Fitting a helical minibinder to a bacterial Panacea domain

The target is an antitoxin SocA-like Panacea domain-containing protein from Bacteria, and the sequence used here may be one domain of it. Panacea domains are known from the antitoxin halves of bacterial toxin-antitoxin systems. The target chain reads: MIEFRFDIKSTTQAAAMFLKLNGQDRPMKYLGLVKLLYMADREALRRMDQPITGDKYCSMDFGPVLSEVYDLIKGNRLVPEEDRAFWAEHISDRQDHEITLLKDPGNSDLCDEFENIISEVYSKYGNMDRFDLADLTHWFPEWQYPNGSSIPIPAEKILEALGKDAQEIAEIESEVAAERYLDQILNV

The binder is a 67-residue minibinder, and the design that everything below builds on reads: HKEYDQMQRLRFFELAKAFIKKNLIPENQEEFFEWLEAILNDSKTLKEFYAELDKLVTAVQEAKKKQ

Predicted starting complex, target first:
């Protein structure tokens, strides 16, 4: 099973980049931001076999969501306090379904290819209405209609939908597992 | 991808340096720093880098037991 490491810094920097592309003081609907981040992660998986955020994904009625990002936006305290504090320093609380950039977190945790992906995703989808984005994401093979609940989307299902074969997926799983092991040992 | 791989290598390189400093007395650190630099310079892929780093981590843990 592929389990990426959630990276609050790269996630906040990617969200901030979308907000800056939208206009520094121009609010964005949070559903739109979630869809743009999902499509950016999906493109990073396609091109690089690695996501920008390392989040976990779920099918919801309005399409796939990033679980940790969704919880951060909703103010869910299940997300670790350190991550909540970092997010809240840079990204506003939601008001009327909108969020804004409070403080620029920079880009030091985004490689150039991640930045290119974010820019390309914004160019294609950034001006679309959030409900049209949701309708678009319903076409993704990994999405399952949850009928008011949420259904986990395994990373393997996204990779299969992107055309990766079983050997490619096994190699990604092996590398992610090696990274997780080293992170566990070196940080304890 | 080259830039992604390099960012990952540098992150784990710094974590491994801190791990050596935390776990070994200064007299035992230099040979592990030299080994770590060789891993960074000589590994051709991220997979190879992780495999070699695992060997170094194991050796640090064994050296700690003998201190």
């Amino acid at each position: 099973m592929i389990e990426f490491r959630f990276d609050i810094k790269s996630t906040t920097q990617a969200a901030a980049m979308f907000l800056k592309l939208n206009g520094q003081d121009r609010p964005m609907k949070y559903l739109g931001l979630v869809k743009l981040l999902y499509m950016a992660d999906r493109e990073a998986l396609r091109r690089m076999d690695q996501p920008i955020t390392g989040d976990k994904y779920c099918s919801m009625d309005f399409g796939p969501v990033l679980s940790e990002v969704y919880d951060l936006i909703k103010g869910n305290r299940l997300v670790p306090e350190e991550d909540r504090a970092f997010w809240a320093e840079h990204i506003s609380d939601r008001q009327d379904h909108e969020i804004t950039l409070l403080k620029d977190p920079g880009n030091s945790d985004l490689c150039d290819e991640f930045e290119n992906i974010i820019s390309e995703v914004y160019s294609k989808y950034g001006n679309m209405d959030r409900f049209d984005l949701a309708d678009l994401t319903h076409w993704f093979p990994e999405w399952q209609y949850p009928n008011g609940s949420s259904i986990p989307i395994p990373a393997e299902k996204i990779l299969e939908a992107l055309g990766k074969d079983a050997q490619e997926i096994a190699e990604i799983e092996s590398e992610v597992a090696a990274e997780r092991y080293l992170d566990q040992i070196l940080n304890v | 991808h080259k830039e992604y791989d390099q960012m990952q290598r540098l992150r784990f390189f710094e974590l491994a340096k801190a791990f050596i400093k935390k776990n070994l007395i200064p007299e035992n650190q230099e040979e592990f720093f030299e080994w770590l630099e060789a891993i960074l310079n000589d590994s051709k892929t991220l997979k190879e880098f992780y495999a070699e780093l695992d060997k170094l981590v194991t050796a640090v843990q064994e050296a700690k037991k003998k201190q």

No one has measured binding here: the structures and the outcomes alike come from a structure prediction model.

The site on the target has two main parts. One is a helix running from E175 to N187, where the greasy residues L182, I185 and L186 sit among the acidic E175, E179 and D183. The other is a loop and the start of a helix, S108 to F114, which offers L110 and C111 beside the acidic D112 and E113. R47, M48 and Q50 lie at the edge of that second part.

The binder meets this surface with helix 1 and helix 3. At the start of helix 1, E3, Y4 and M7 cover the loop region. Further along, R11 forms a salt bridge with the target's D183, and F12, L15 and F19 lie against the long target helix. Helix 3 adds Y50, L53 and V57 on that same helix. Each step below makes one or two swaps in the running best.

Step 1 is V57→K, on helix 3. It is predicted to leave binding about where it was, so the running best stays as it is. V57 rests on the target's I185 and L186, and K57 still touches both. A likely reason for the tolerance is that lysine's long hydrocarbon chain can cover greasy residues even though its tip is charged.

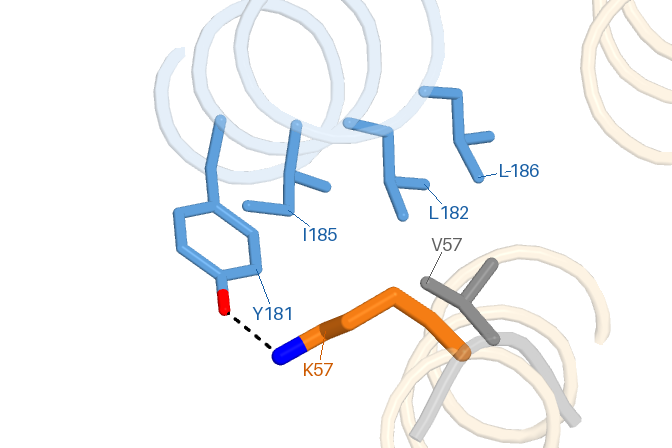
V57→K on the binder, with the old side chain in gray, the new one in orange and the target's Y181, L182, I185 and L186 in blue. These views use one predicted model apiece and draw its polar contacts as dashes; the text goes by what most predictions agree on, which may be fewer bonds.

Step 2 is M7→F, near the start of helix 1. The predicted change in binding is negligible, and the swap is not carried forward. M7 sits against the target's D109, L110 and C111; F7 keeps all three and adds S108. Both side chains are large and greasy, which may be why the loop accepts either one.

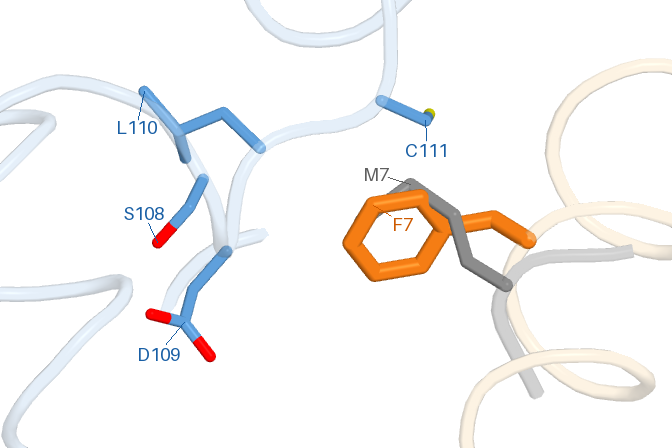
M7→F on the binder, beside the target's S108, D109, L110 and C111.

Step 3 pairs Y4→V on helix 1 with D54→E on helix 3. Together they are predicted to bind about as tightly as the running best, which stays unchanged. Y4 touches the target's M48, Q50, C111 and F114 and hydrogen-bonds to Q50. V4 loses that bond and the contact with C111. Meanwhile E54 settles against Y181 and L182, which D54 only grazes. The losses at one end may be offset by gains at the other, but the pair cannot show what either swap does alone.

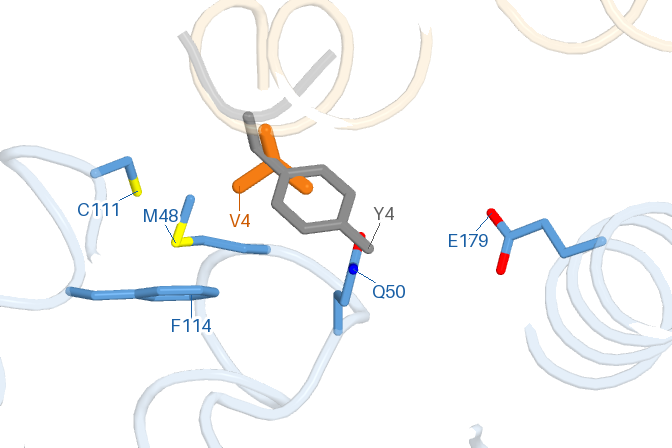
Y4→V on the binder, with the target's M48, Q50, C111, F114 and E179.

Step 4 is L46→I, on helix 3. Predicted binding hardly moves, and L46 stays in the running best. L46 lies at the rim, with only light contact to the target's E175 and E179, and I46 keeps just a light touch on E175. The two side chains are equally greasy and the same size, so a small effect is unsurprising.

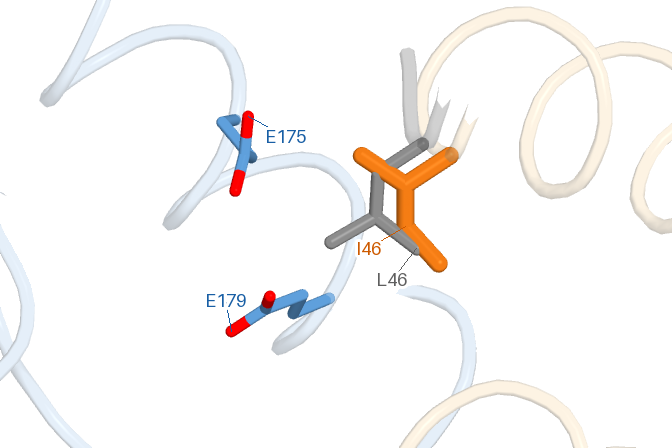
L46→I on the binder, near the target's E175 and E179.

Step 5 is Y50→H, one turn further along helix 3. It is predicted to weaken binding, and Y50 is kept. Y50 lies across the target's E175, A178, E179 and L182 and hydrogen-bonds to E179. H50 holds on to E179 and L182 only, and the hydrogen bond is gone. The smaller ring probably covers too little of this stretch of helix.

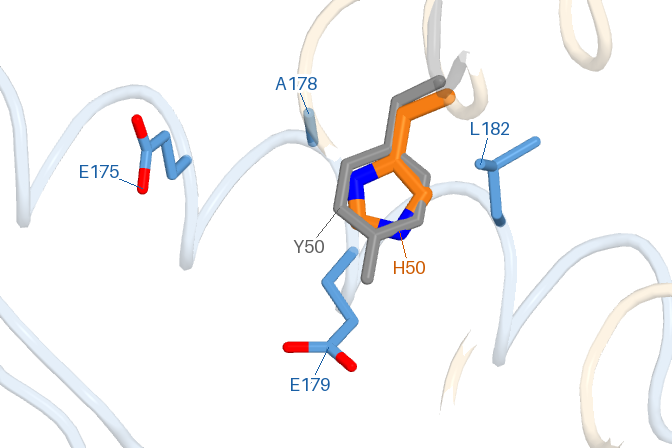
Y50→H on the binder, over the target's E175, A178, E179 and L182.

Step 6 is E3→H, at the start of helix 1. This one is predicted to strengthen binding, and H3 joins the running best. E3 contacts the target's C111 and D112 and hydrogen-bonds to the backbone of D112, but it also brings its negative charge close to D112's own. H3 instead hydrogen-bonds to E113. Next to it, the binder's K2 picks up hydrogen bonds to the backbones of N107 and L110, and its own backbone pairs with that of D112. Removing a negative charge from an acidic patch is a plausible cause.

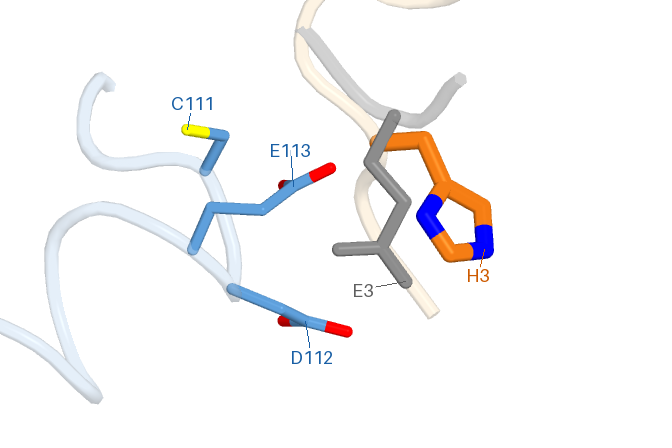
E3→H on the binder, facing the target's C111, D112 and E113.

Step 7 is L46→E, back on helix 3. Binding is predicted to be far weaker, and L46 remains. The light contacts L46 made with the target's E175 and E179 disappear, and E46 finds no steady partner. Putting a negative charge near two glutamates is the likely problem. The K2 hydrogen bonds at the far end of the site vanish too, which the contacts around position 46 do not explain.

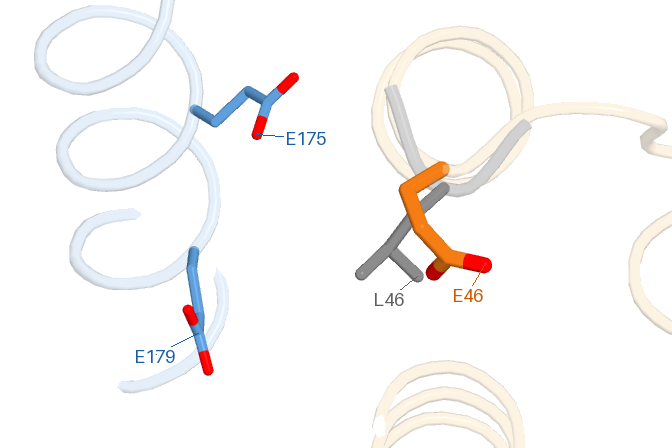
L46→E on the binder, near the target's E175 and E179.

Step 8 is L53→A, on helix 3. The model expects weaker binding, so L53 stays. Both side chains touch the target's L182, but alanine is much smaller and can bury less greasy surface. Y50, one turn earlier, also loses its hydrogen bond to E179.

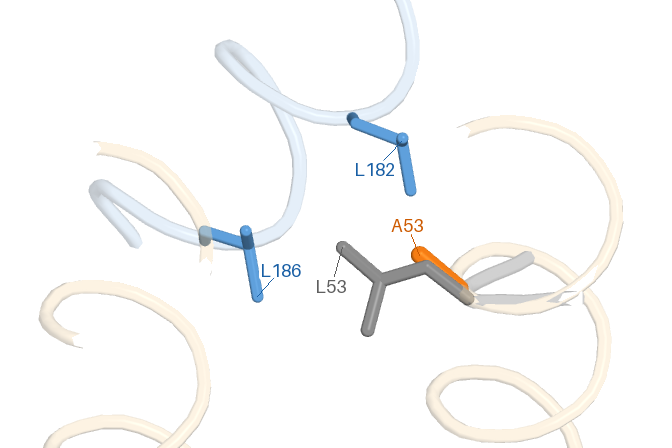
L53→A on the binder, with the target's L182 and L186.

Step 9 is F19→L, towards the end of helix 1. It is predicted to bind far more weakly, and F19 is retained. In the running best F19 rests on the target's L186. With L19 the model cannot settle on a trustworthy placement for the binder, so there are no new contacts to compare. Leucine is greasy too, which suggests that what matters here is the breadth of an aromatic ring.

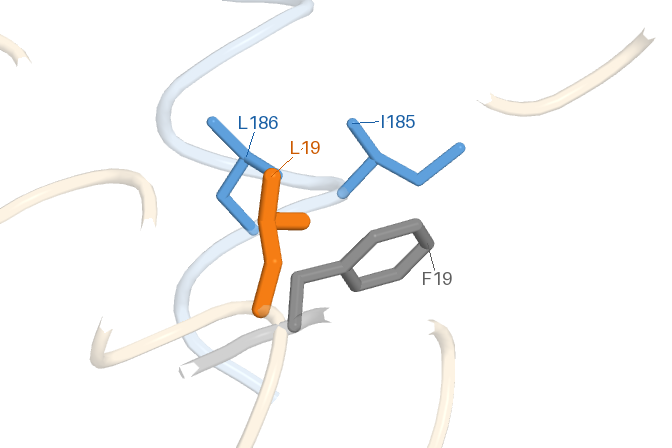
F19→L on the binder, laid onto the earlier design's pose, with the target's I185 and L186.

Step 10 is F19→W, at the same position. It is predicted to bind more tightly than the running best and takes its place. W19 covers both I185 and L186 on the target, where F19 reached only L186, and its side chain hydrogen-bonds to the backbone of I185. The neighboring A16 now touches L186 as well, although V57 loses its contact with I185. Tryptophan's larger ring, with a polar N-H that phenylalanine lacks, fits this result.

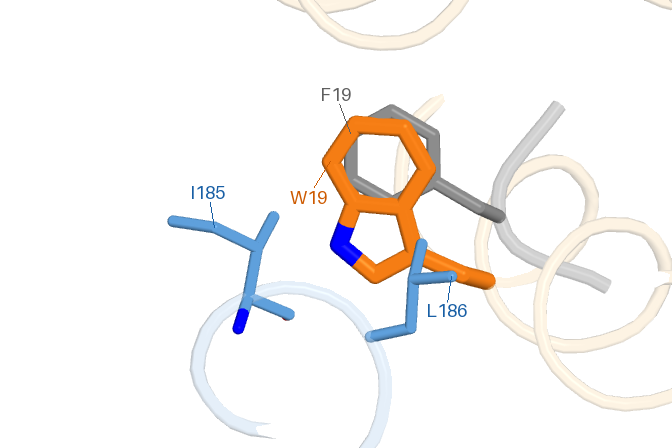
F19→W on the binder, against the target's I185 and L186.

Step 11 is L53→F, on helix 3. Predicted binding weakens, and the swap is dropped. F53 keeps L182 and gains L186, so position 53 itself touches more of the target than before. Elsewhere, though, W19 loses its hydrogen bond to the backbone of I185 and A16 comes away from L186. The bulkier ring may be crowding its neighbors.

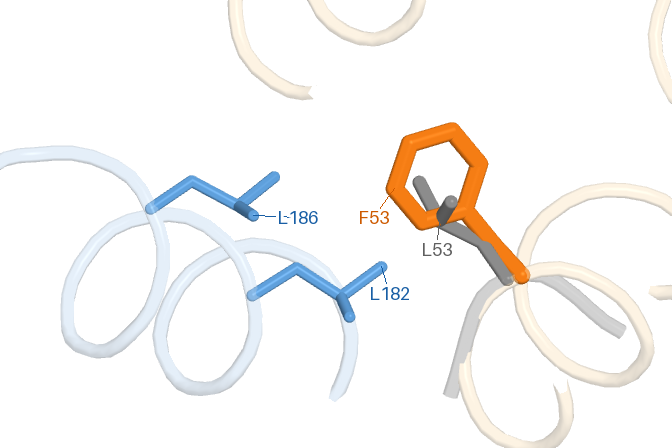
L53→F on the binder, with the target's L182 and L186.

Step 12 pairs Y4→M with W19→S, both on helix 1. The pair is predicted to weaken binding greatly, and neither swap is kept. M4 still touches M48, Q50, C111 and F114 but lacks Y4's hydrogen bond to Q50. S19 merely grazes L186, and both the contact with I185 and the hydrogen bond to its backbone are lost. Serine is small and polar, a poor replacement for a broad ring over greasy residues, though the pair does not separate its share from that of M4.

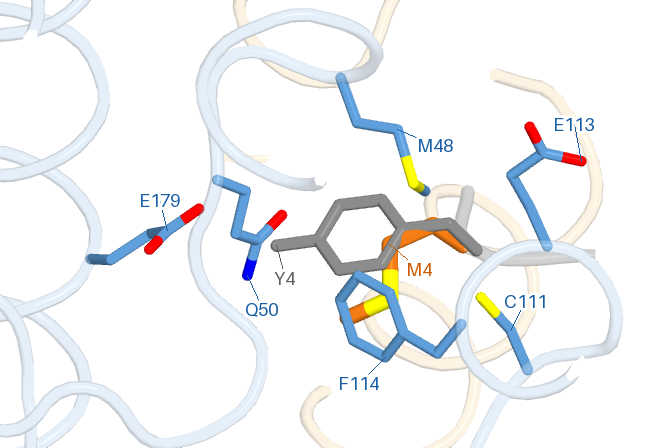
Y4→M on the binder, with the target's M48, Q50, C111, E113, F114 and E179.

Step 13 pairs N23→Q near the end of helix 1 with V57→I on helix 3. Together they are predicted to strengthen binding, and both enter the running best. Neither N23 nor Q23 has a steady contact with the target. V57 has come to touch L182, I185 and L186 only lightly, while I57 sits firmly on I185 and L186. Nearby, D54 gains a hydrogen bond to Y181. Isoleucine's extra carbon offers more greasy surface, so the contacts point towards position 57, but no variant tests it apart from Q23.

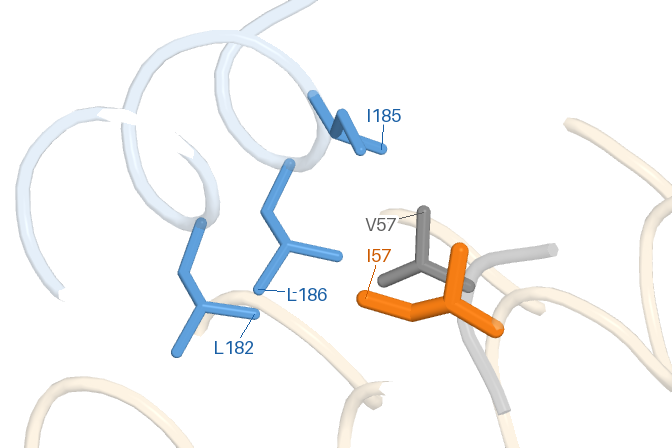
V57→I on the binder, with the target's L182, I185 and L186.

Step 14 pairs H3→Y with M7→Y, both facing the target's loop. The predicted loss of binding is large, and the running best is unchanged. H3 touches C111 and D112 and hydrogen-bonds to D112, both to its side chain and to its backbone. Y3 touches D112 and E113 without any hydrogen bond. Y7 gains a hydrogen bond to the backbone of D109 but gives up L110. Two bulky rings may fit poorly side by side here, and which one costs more is unknown.

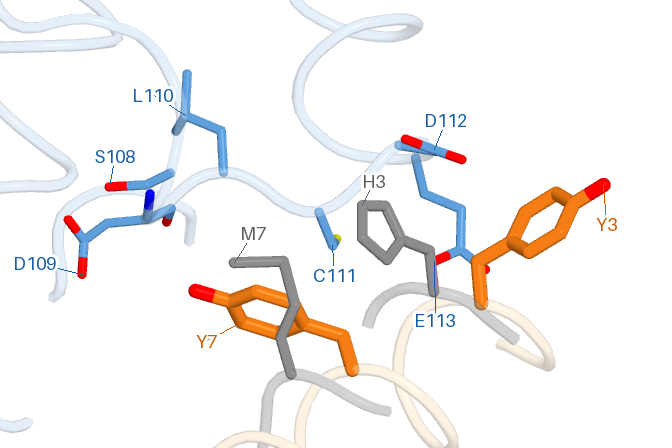
M7→Y and H3→Y on the binder, with the target's S108, D109, L110, C111, D112 and E113.

Step 15 pairs H3→Q with W19→F. The two together are predicted to bind more weakly, and neither is adopted. Q3 keeps C111, D112 and the hydrogen bond to D112's backbone, but loses the one to D112's side chain. F19 touches L186 alone, without I185 or the hydrogen bond to its backbone. Phenylalanine's smaller, wholly nonpolar ring probably accounts for some of the loss; the share due to Q3 stays open.

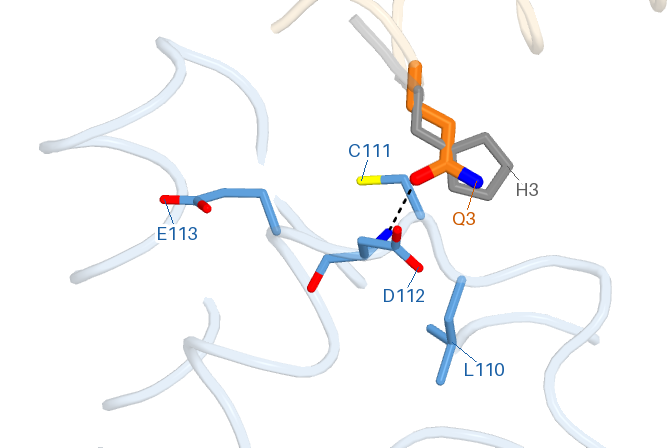
H3→Q on the binder, with the target's L110, C111, D112 and E113.

The best design overall is therefore the one from step 13, which carries E3→H, F19→W, N23→Q and V57→I. Its predicted binding is far stronger than that of the starting design, and the model is confident in its interface. It reads: HKHYDQMQRLRFFELAKAWIKKQLIPENQEEFFEWLEAILNDSKTLKEFYAELDKLITAVQEAKKKQ

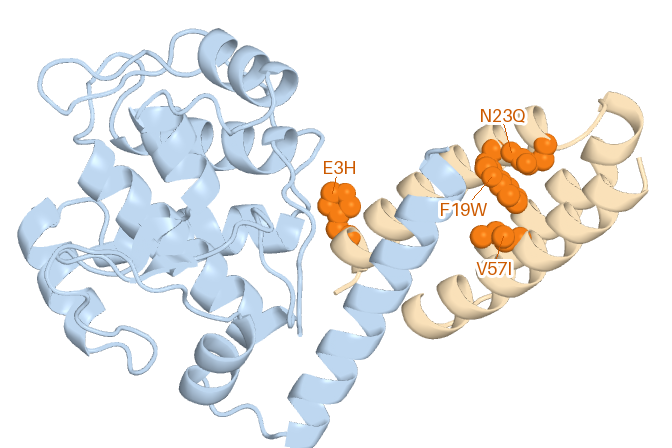
The whole complex, with the target in pale blue, the binder in pale orange and the side chains that differ from the start shown as orange spheres.

What does this target want from a binder? The predictions favor a broad aromatic side chain at position 19, over I185 and L186. Tryptophan does best there, phenylalanine is second, and leucine fails badly. Serine fared badly too, though alongside another swap.

On helix 3, position 50 favors tyrosine, which can both cover the target helix and hydrogen-bond to E179. Position 53 favors leucine, since alanine and phenylalanine both weaken predicted binding. Position 57 tolerates valine or lysine, and isoleucine looks better still, with the doubt that it was only tried together with N23→Q. Position 46 accepts leucine or isoleucine but not glutamate.

At the loop end, position 3 favors histidine over glutamate. Tyrosine and glutamine did worse there, but each came with a second swap. Position 7 suits a large, greasy side chain, either methionine or phenylalanine. Position 4 is less clear, because it was never changed alone.

The main things to avoid are extra negative charge close to D112, E113, E175 and E179, and small or polar side chains over I185 and L186. The salt bridge between the binder's R11 and the target's D183 suits this acidic surface as well, although no step tests it.